Q: The target is a KANL3/Tex30 alpha/beta hydrolase-like domain-containing protein from Actinomycetota: MRIETSAGPAEIELDEVDDPAFLLVITHGAGGGVDAKDILAVRDSAIEAGGAVARVTQPYRVAGRRAPGAADKQDEAWREIVAALRTRFAGLPLVQGGRSNGARVACRTAVDVGARGVIALSFPLHPPGKPDKSRRAELLAPGDIEVVVINGGSDPFGVPDPADAAEVKVIPKQAHSFRTGFDVIAATVEPWLRRWR

The starting minibinder has 79 residues: QEESFEEAIDEELRELMRLMKDLRELMREFRRARRRARRRRGSSDEEEDMLEEIEFQIMEVAQEIVEVYMFLIQLLMQQ

Backbone model:
Amino acid sequence: MRIETSAGPAEIELDEVDDPAFLLVITHGAGGGVDAKDILAVRDSAIEAGGAVARVTQPYRVAGRRAPGAADKQDEAWREIVAALRTRFAGLPLVQGGRSNGARVACRTAVDVGARGVIALSFPLHPPGKPDKSRRAELLAPGDIEVVVINGGSDPFGVPDPADAAEVKVIPKQAHSFRTGFDVIAATVEPWLRRWR
Amino acid sequence: QEESFEEAIDEELRELMRLMKDLRELMREFRRARRRARRRRGSSDEEEDMLEEIEFQIMEVAQEIVEVYMFLIQLLMQQ
């Protein structure tokens, strides 16, 4: 499925269920695509909880670029994508999420799109070795919207403070990409997804 | 099994090659963006934000390369 935006087309991988209870919209990070195993673990949990799932390849990636450009332009395209999806899935609670850079987009835009909840995979709190260059403000941008963070305990991009989200699940010995712990990801997000529907 | 082990190594090698290609493209995108910023001198906030975000993504891809490489070593050491 394609959705036209001011930044070009986005590509959507849809997983539909009969009479969906909610819509999950989830996106990629810098190095991978929407088939990353942590994204798929969340997708599978959402389907099990009765949700329709849209895995979004952002316009810059559809155009063959690796960098999203300025954050405000990335967020504008994201809001357009979510608005189009909400028209298709009218009246459903919205959950949005992503991994890494995509988690930052989901947090920054959560209020504007009217998200019921946010799932943040490997939230990149700061550059390695530079904790003073924190993106904590982006994590807090959702305000009262519940954010669930799942991070590897050895992630050199840092681990968010448990006080800064509704839940921060730390998977020991995992780094920025998960090699194991997909059952922990699923078990963590499942009760939140059921709550948000 | 040896076949399952070889499949795991092949998968990681393909991922490493993809990540290396991504890193090279990010470096090209960074250089292009930096040249534009130097020419325009005075659009500093938006251009600085874009450069900072490209740098952040370079670091993310570089970290993923390290993680793939370390996992490859772990697989080879299990033989």

Where do they meet?

A: The binder's two helices lie mostly against target loops. Helix 1 follows target R65, R66 and A67, while helix 2 runs from target R104 and R135, past P127 and F157, to H176 and R179. All structures and binding effects here are computed, not measured. Each mutant is compared with the parent, the best design so far.

Q: What does F56→L/Q63→L do in helix 2?

A: It underperforms in silico. Binder F56 rests against target P124, H126, P127 and F157, whereas leucine reaches only P127 and F157. Position 63 keeps its partners, so the smaller side chain at 56 is the likelier cause.

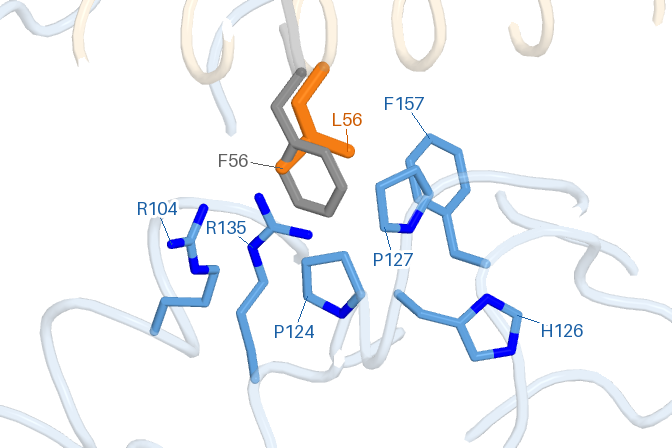
F56→L beside target P124, H126, P127 and F157, with the old side chain gray, the new orange and target residues blue. In every panel, a dashed line is a polar contact in that particular model; a bond that most other predictions lack is treated as absent in the text.

Q: And L26→I/E67→T?

A: That is a predicted loss. In helix 1, I26 keeps target R66 but loses A67. In helix 2, E67's hydrogen bonds to the backbone of target H176 and S177 give way to threonine resting against R179. Either edit could be responsible.

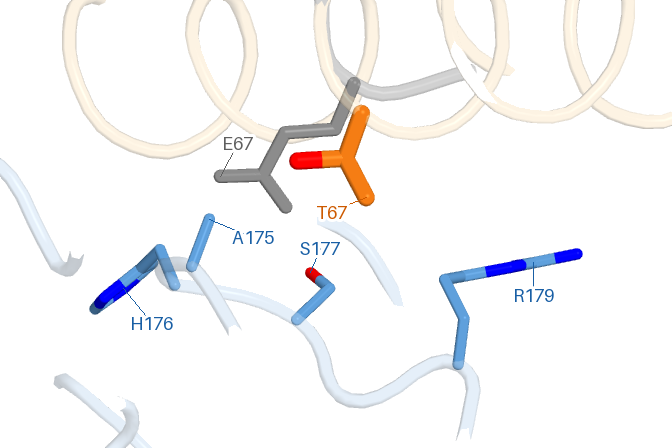
E67→T near target H176, S177 and R179.

Q: What about E60→R/E64→R?

A: The predicted loss is large. Binder E60 hydrogen-bonds to target S100, and binder E64 forms a salt bridge with target R99. The mutant cannot be placed reliably, though long, positive side chains plausibly fit poorly here.

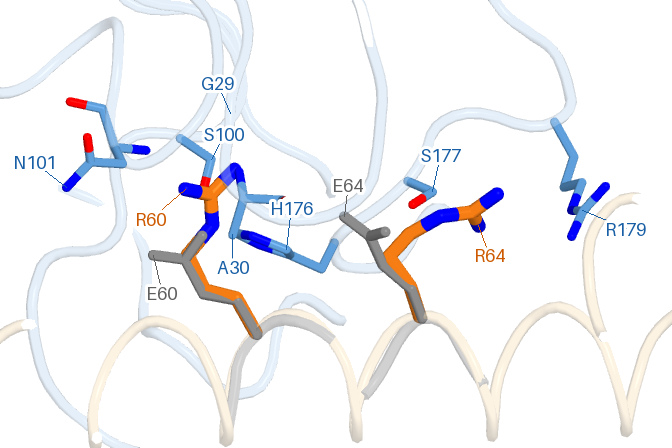
E60→R/E64→R laid onto the parent's pose, near target A30, S100 and H176.

Q: How does E64→K/E67→A fare?

A: It underperforms badly in silico, and its position on the target is uncertain. Lysine replaces the acid paired with target R99, and alanine's side chain cannot hydrogen-bond to the target's H176 loop. Both may contribute.

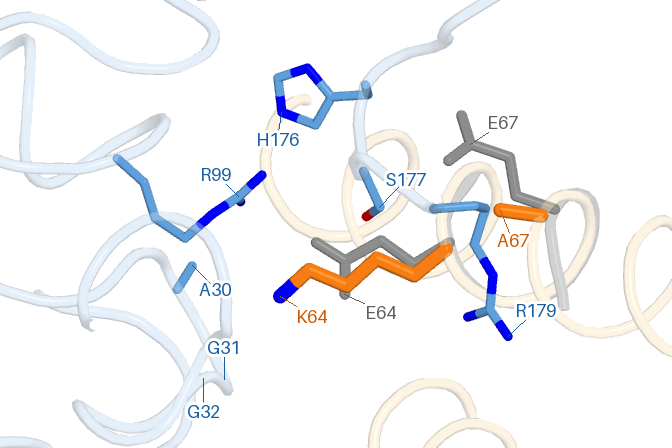
E64→K/E67→A with target R99, H176 and S177.

Q: What happens with E11→I/V68→T?

A: It is predicted to be harmless, and the parent stays. Neither residue at binder position 11 engages the target steadily. V68 only grazes target R179; threonine adds a hydrogen bond there without evident benefit.

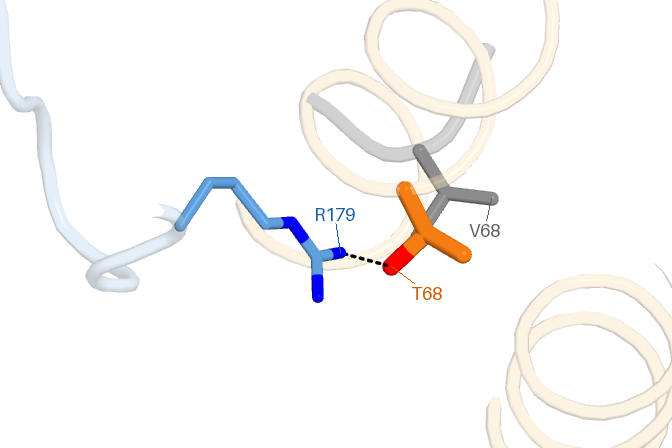
V68→T beside target R179.

Q: And F56→W/Q63→F?

A: The pair is predicted to be harmful. W56 gains target L125 and R135 but loses F157, while F63 adds target P128. Binder E60 also slips off target A30. These mixed changes do not identify a culprit.

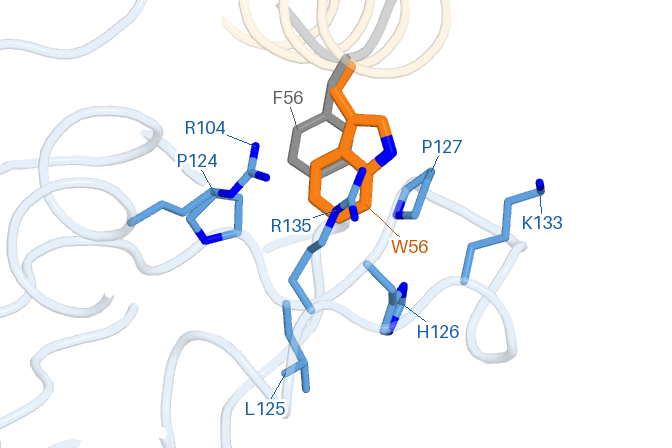
F56→W among target P124, L125, H126, P127 and R135.

Q: What does E53→K/F71→W do?

A: It brings a large predicted loss. E53's salt bridges to target R104 and R135 vanish, and lysine lies against target G69 and A71 instead. Binder position 71 still touches target R179, so positive charge near the arginines at 53 seems the likelier problem.

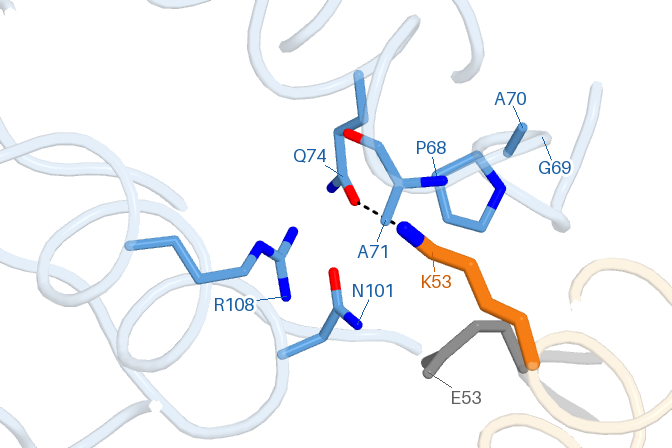
E53→K near target G69, A71 and R108.

Q: How about F56→E/F71→Q?

A: This mutant underperforms in silico. E56 trades the ring's broad packing for a salt bridge to target R135, which binder E53 then loses. Q71 merely brushes target R179. Losing aromatic surface at either position may explain it.

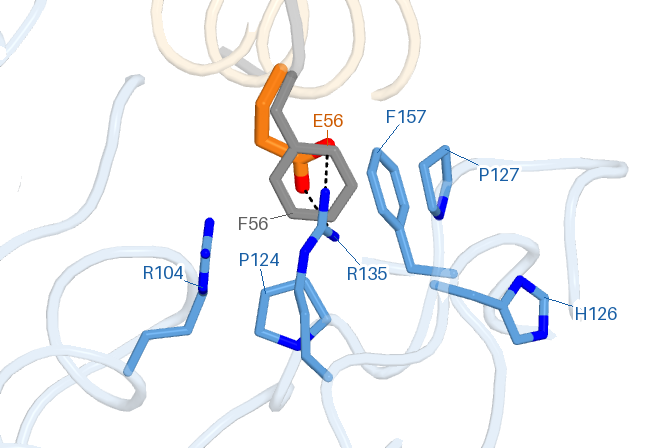
F56→E with target P124, P127, R135 and F157.

Q: And E25→Q/R32→E, in helix 1?

A: That is a predicted gain, and the mutant becomes the parent. Q25 leans on target R66 as the glutamate does. R32 has no steady partner, while E32 just reaches target R65. An acid may suit that arginine-bearing loop better, but the contacts change little and neither edit is isolated.

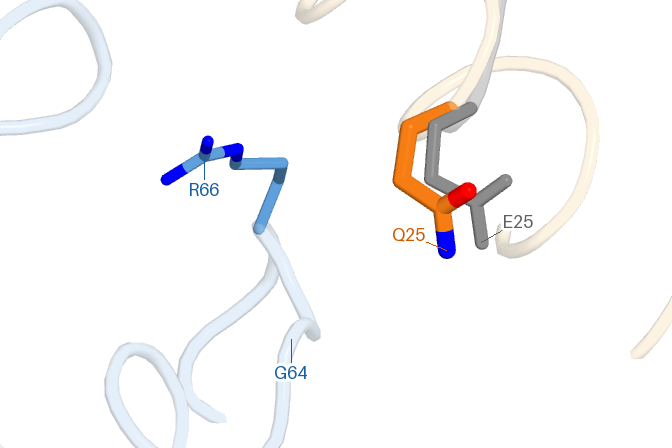
E25→Q beside target G64 and R66.

Q: What does E52→Q/E53→Q do to this parent?

A: It is predicted to be harmless, and is not kept. Binder E52 loses a salt bridge to target K133, and E53 loses those to R104 and R135. Q53 instead hydrogen-bonds to target Q74 and the G69 backbone, and new backbone bonds appear elsewhere, perhaps compensating.

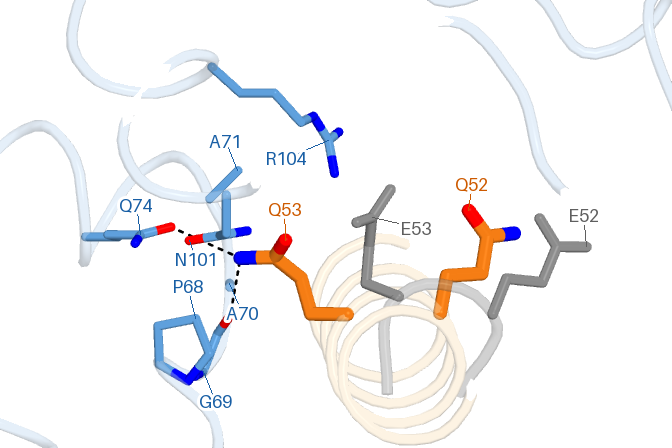
E52→Q/E53→Q near target G69, A71, Q74 and R104.

Q: What about E60→N/E64→D?

A: It is predicted to be very harmful. N60 keeps target S100 and F157 but loses A30, P124 and H176. D64 swaps the bridge to target R99 for a hydrogen bond to S177. Both side chains are shorter, so reach may matter, as may the charge at 60.

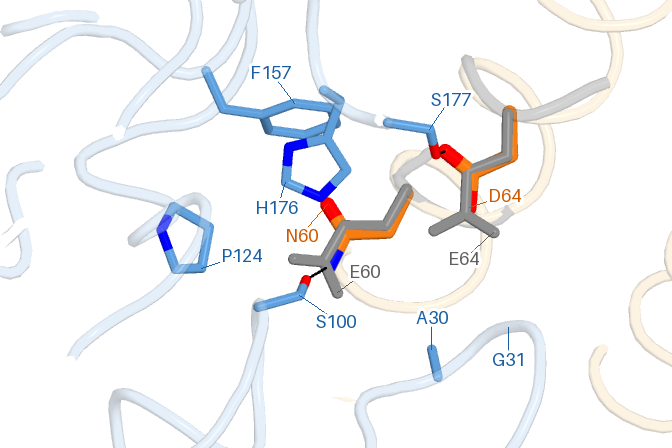
E60→N/E64→D with target S100, F157 and S177.

Q: And L26→W/E53→R?

A: A large predicted loss follows, with no trustworthy placement of the binder. Tryptophan may crowd target R66 and A67, where leucine sits, and arginine may be repelled by target R104 and R135.

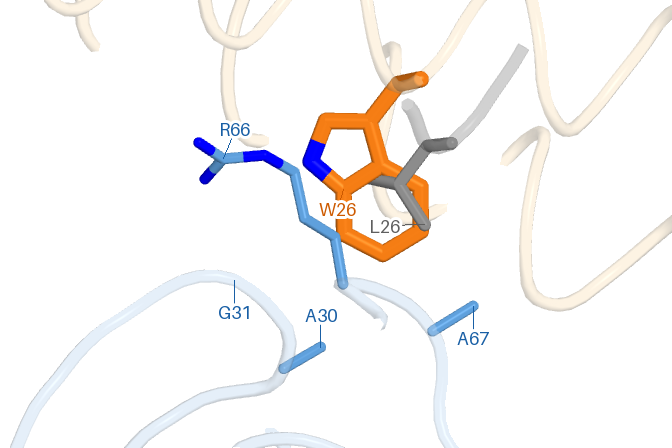
L26→W beside target R66 and A67.

Q: How does E29→T/E67→D compare?

A: It performs about the same in silico, so the parent stays. T29 gives up a salt bridge to target R65 and backbone hydrogen bonds to R66 and A67. D67 still bonds to the backbone of target H176 and S177, suggesting that a shorter acid serves there.

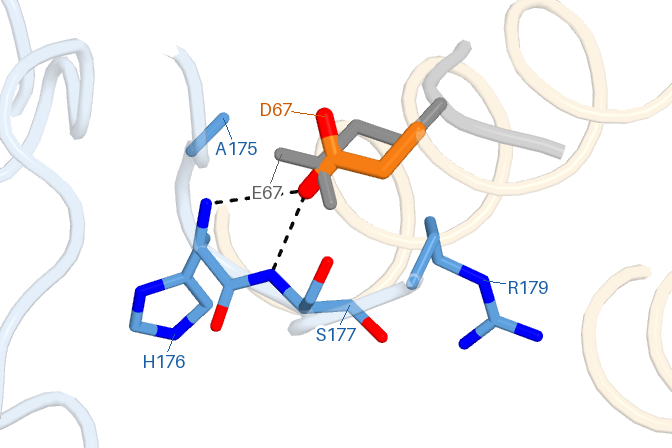
E67→D beside target H176 and S177.

Q: What happens with E52→Q/E53→W?

A: It underperforms severely in silico. The salt bridges at both positions go, and W53 lies against target A71 and R104. Since E52→Q/E53→Q is tolerated, the blame falls on tryptophan, probably too bulky for this polar spot.

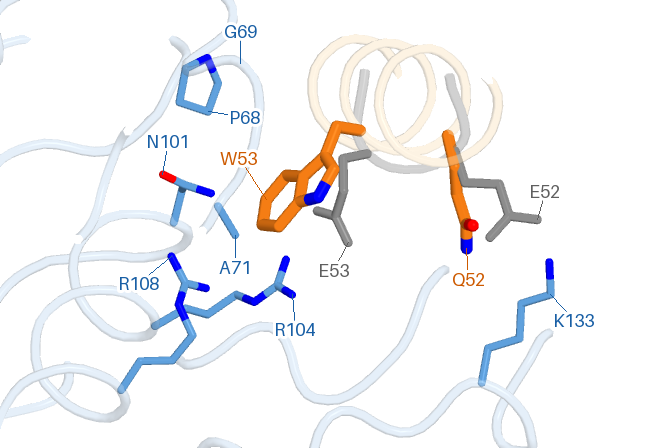
E52→Q/E53→W near target A71, R104 and K133.

Q: And F56→W/E64→L?

A: This one outperforms the parent in silico and replaces it. W56 keeps phenylalanine's partners, including target F157, and adds L125. L64 exchanges the bridge to target R99 for nonpolar contact with G31, whose backbone now hydrogen-bonds to binder R18. Broader packing may explain the gain, but W56 also appears in a losing mutant, so it cannot take the credit alone.

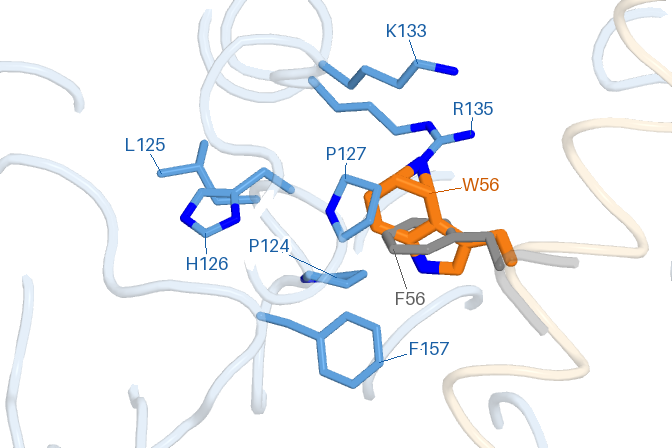
F56→W among target P124, L125, H126, P127 and F157.

Q: What does E46→R/M59→A do in helix 2?

A: There is no clear predicted gain or loss, and neither edit is kept. R46 turns a like-charge approach to target D72 into a salt bridge, but sits near positive K73. A59 keeps target F157 and loses P127. These effects may cancel.

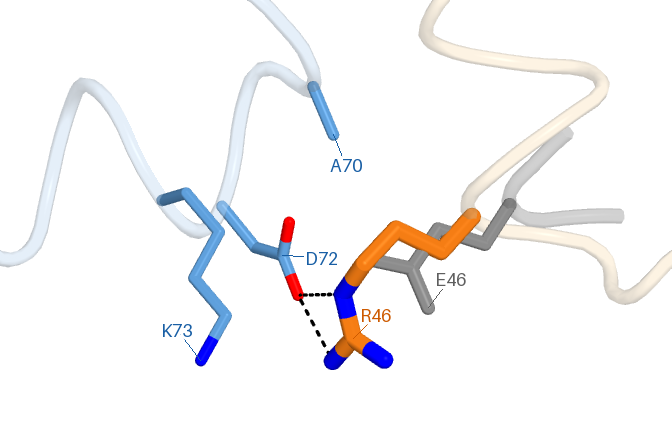
E46→R near target A70, D72 and K73.

Q: How about R18→V/E67→F?

A: It is a predicted loss. V18 drops the hydrogen bond to target G31. F67 touches target A175, S177 and R179, but its ring cannot replace glutamate's bonds to that loop. Either missing polar contact could matter.

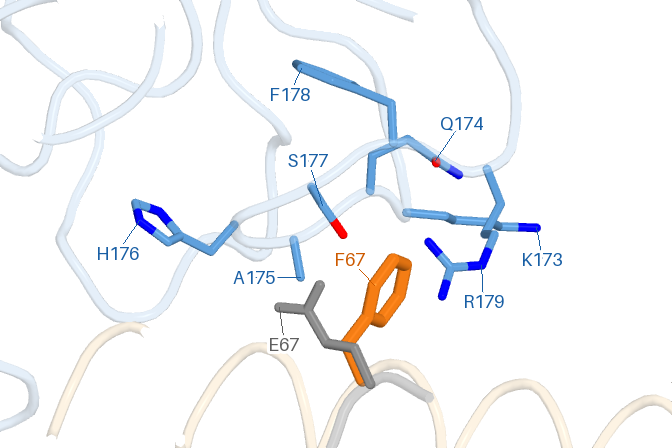
E67→F beside target A175, H176, S177 and R179.

Q: And E60→L/E67→F?

A: The predicted loss is large. L60 stays against target A30 and F157 but forfeits hydrogen bonds to S100 and H176, and F67 again lacks glutamate's bonds. This drop exceeds the other F67 mutant's, suggesting that position 60 needs a polar tip.

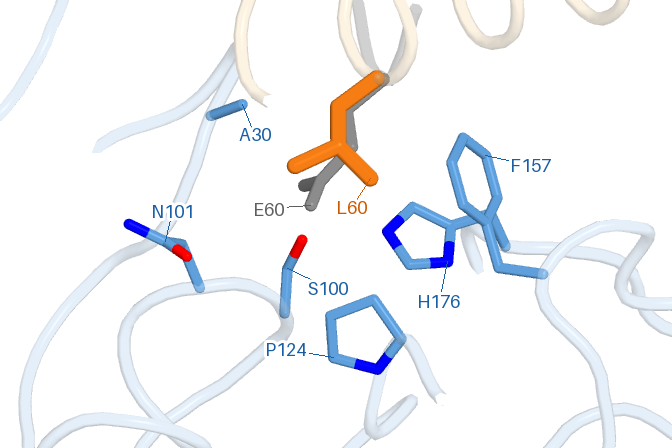
E60→L among target A30, S100, F157 and H176.

Q: Which design is best overall?

A: The one carrying E25→Q/R32→E/F56→W/E64→L, which outperforms the start in silico and has a confidently predicted interface: QEESFEEAIDEELRELMRLMKDLRQLMREFREARRRARRRRGSSDEEEDMLEEIEWQIMEVAQLIVEVYMFLIQLLMQQ

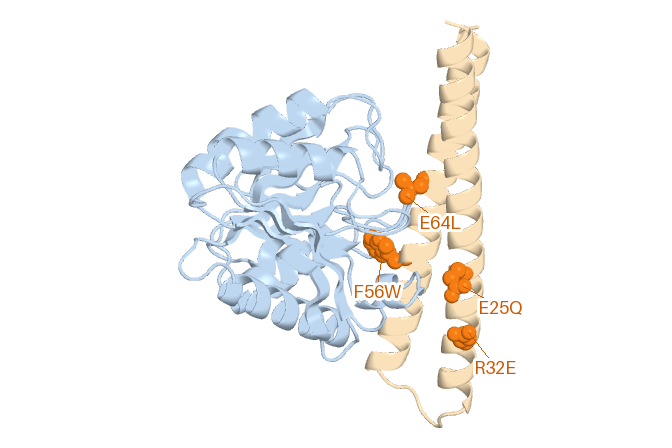
The final complex, with the target pale blue, the binder pale orange and side chains differing from the start as orange spheres.

Q: What does this target want from a binder?

A: The predictions favor an interface carried largely by helix 2, though paired edits leave individual roles inferred. They favor glutamate at 60, reaching target S100 and H176; an acid at 67, bonding to the target's H176 and S177 backbone; and an aromatic ring at 56, covering target P124 to P127 and F157. Tryptophan there does well alongside leucine at 64. Position 53 suits glutamate or glutamine. In helix 1, glutamine at 25 together with glutamate at 32 suits target R65 and R66.

They disfavor positive charge or bulk at 53, a nonaromatic residue at 56, and a shorter, nonpolar or positive one at 60. Mutants with positive charge at 64, or without an acid at 67, also consistently underperform in silico.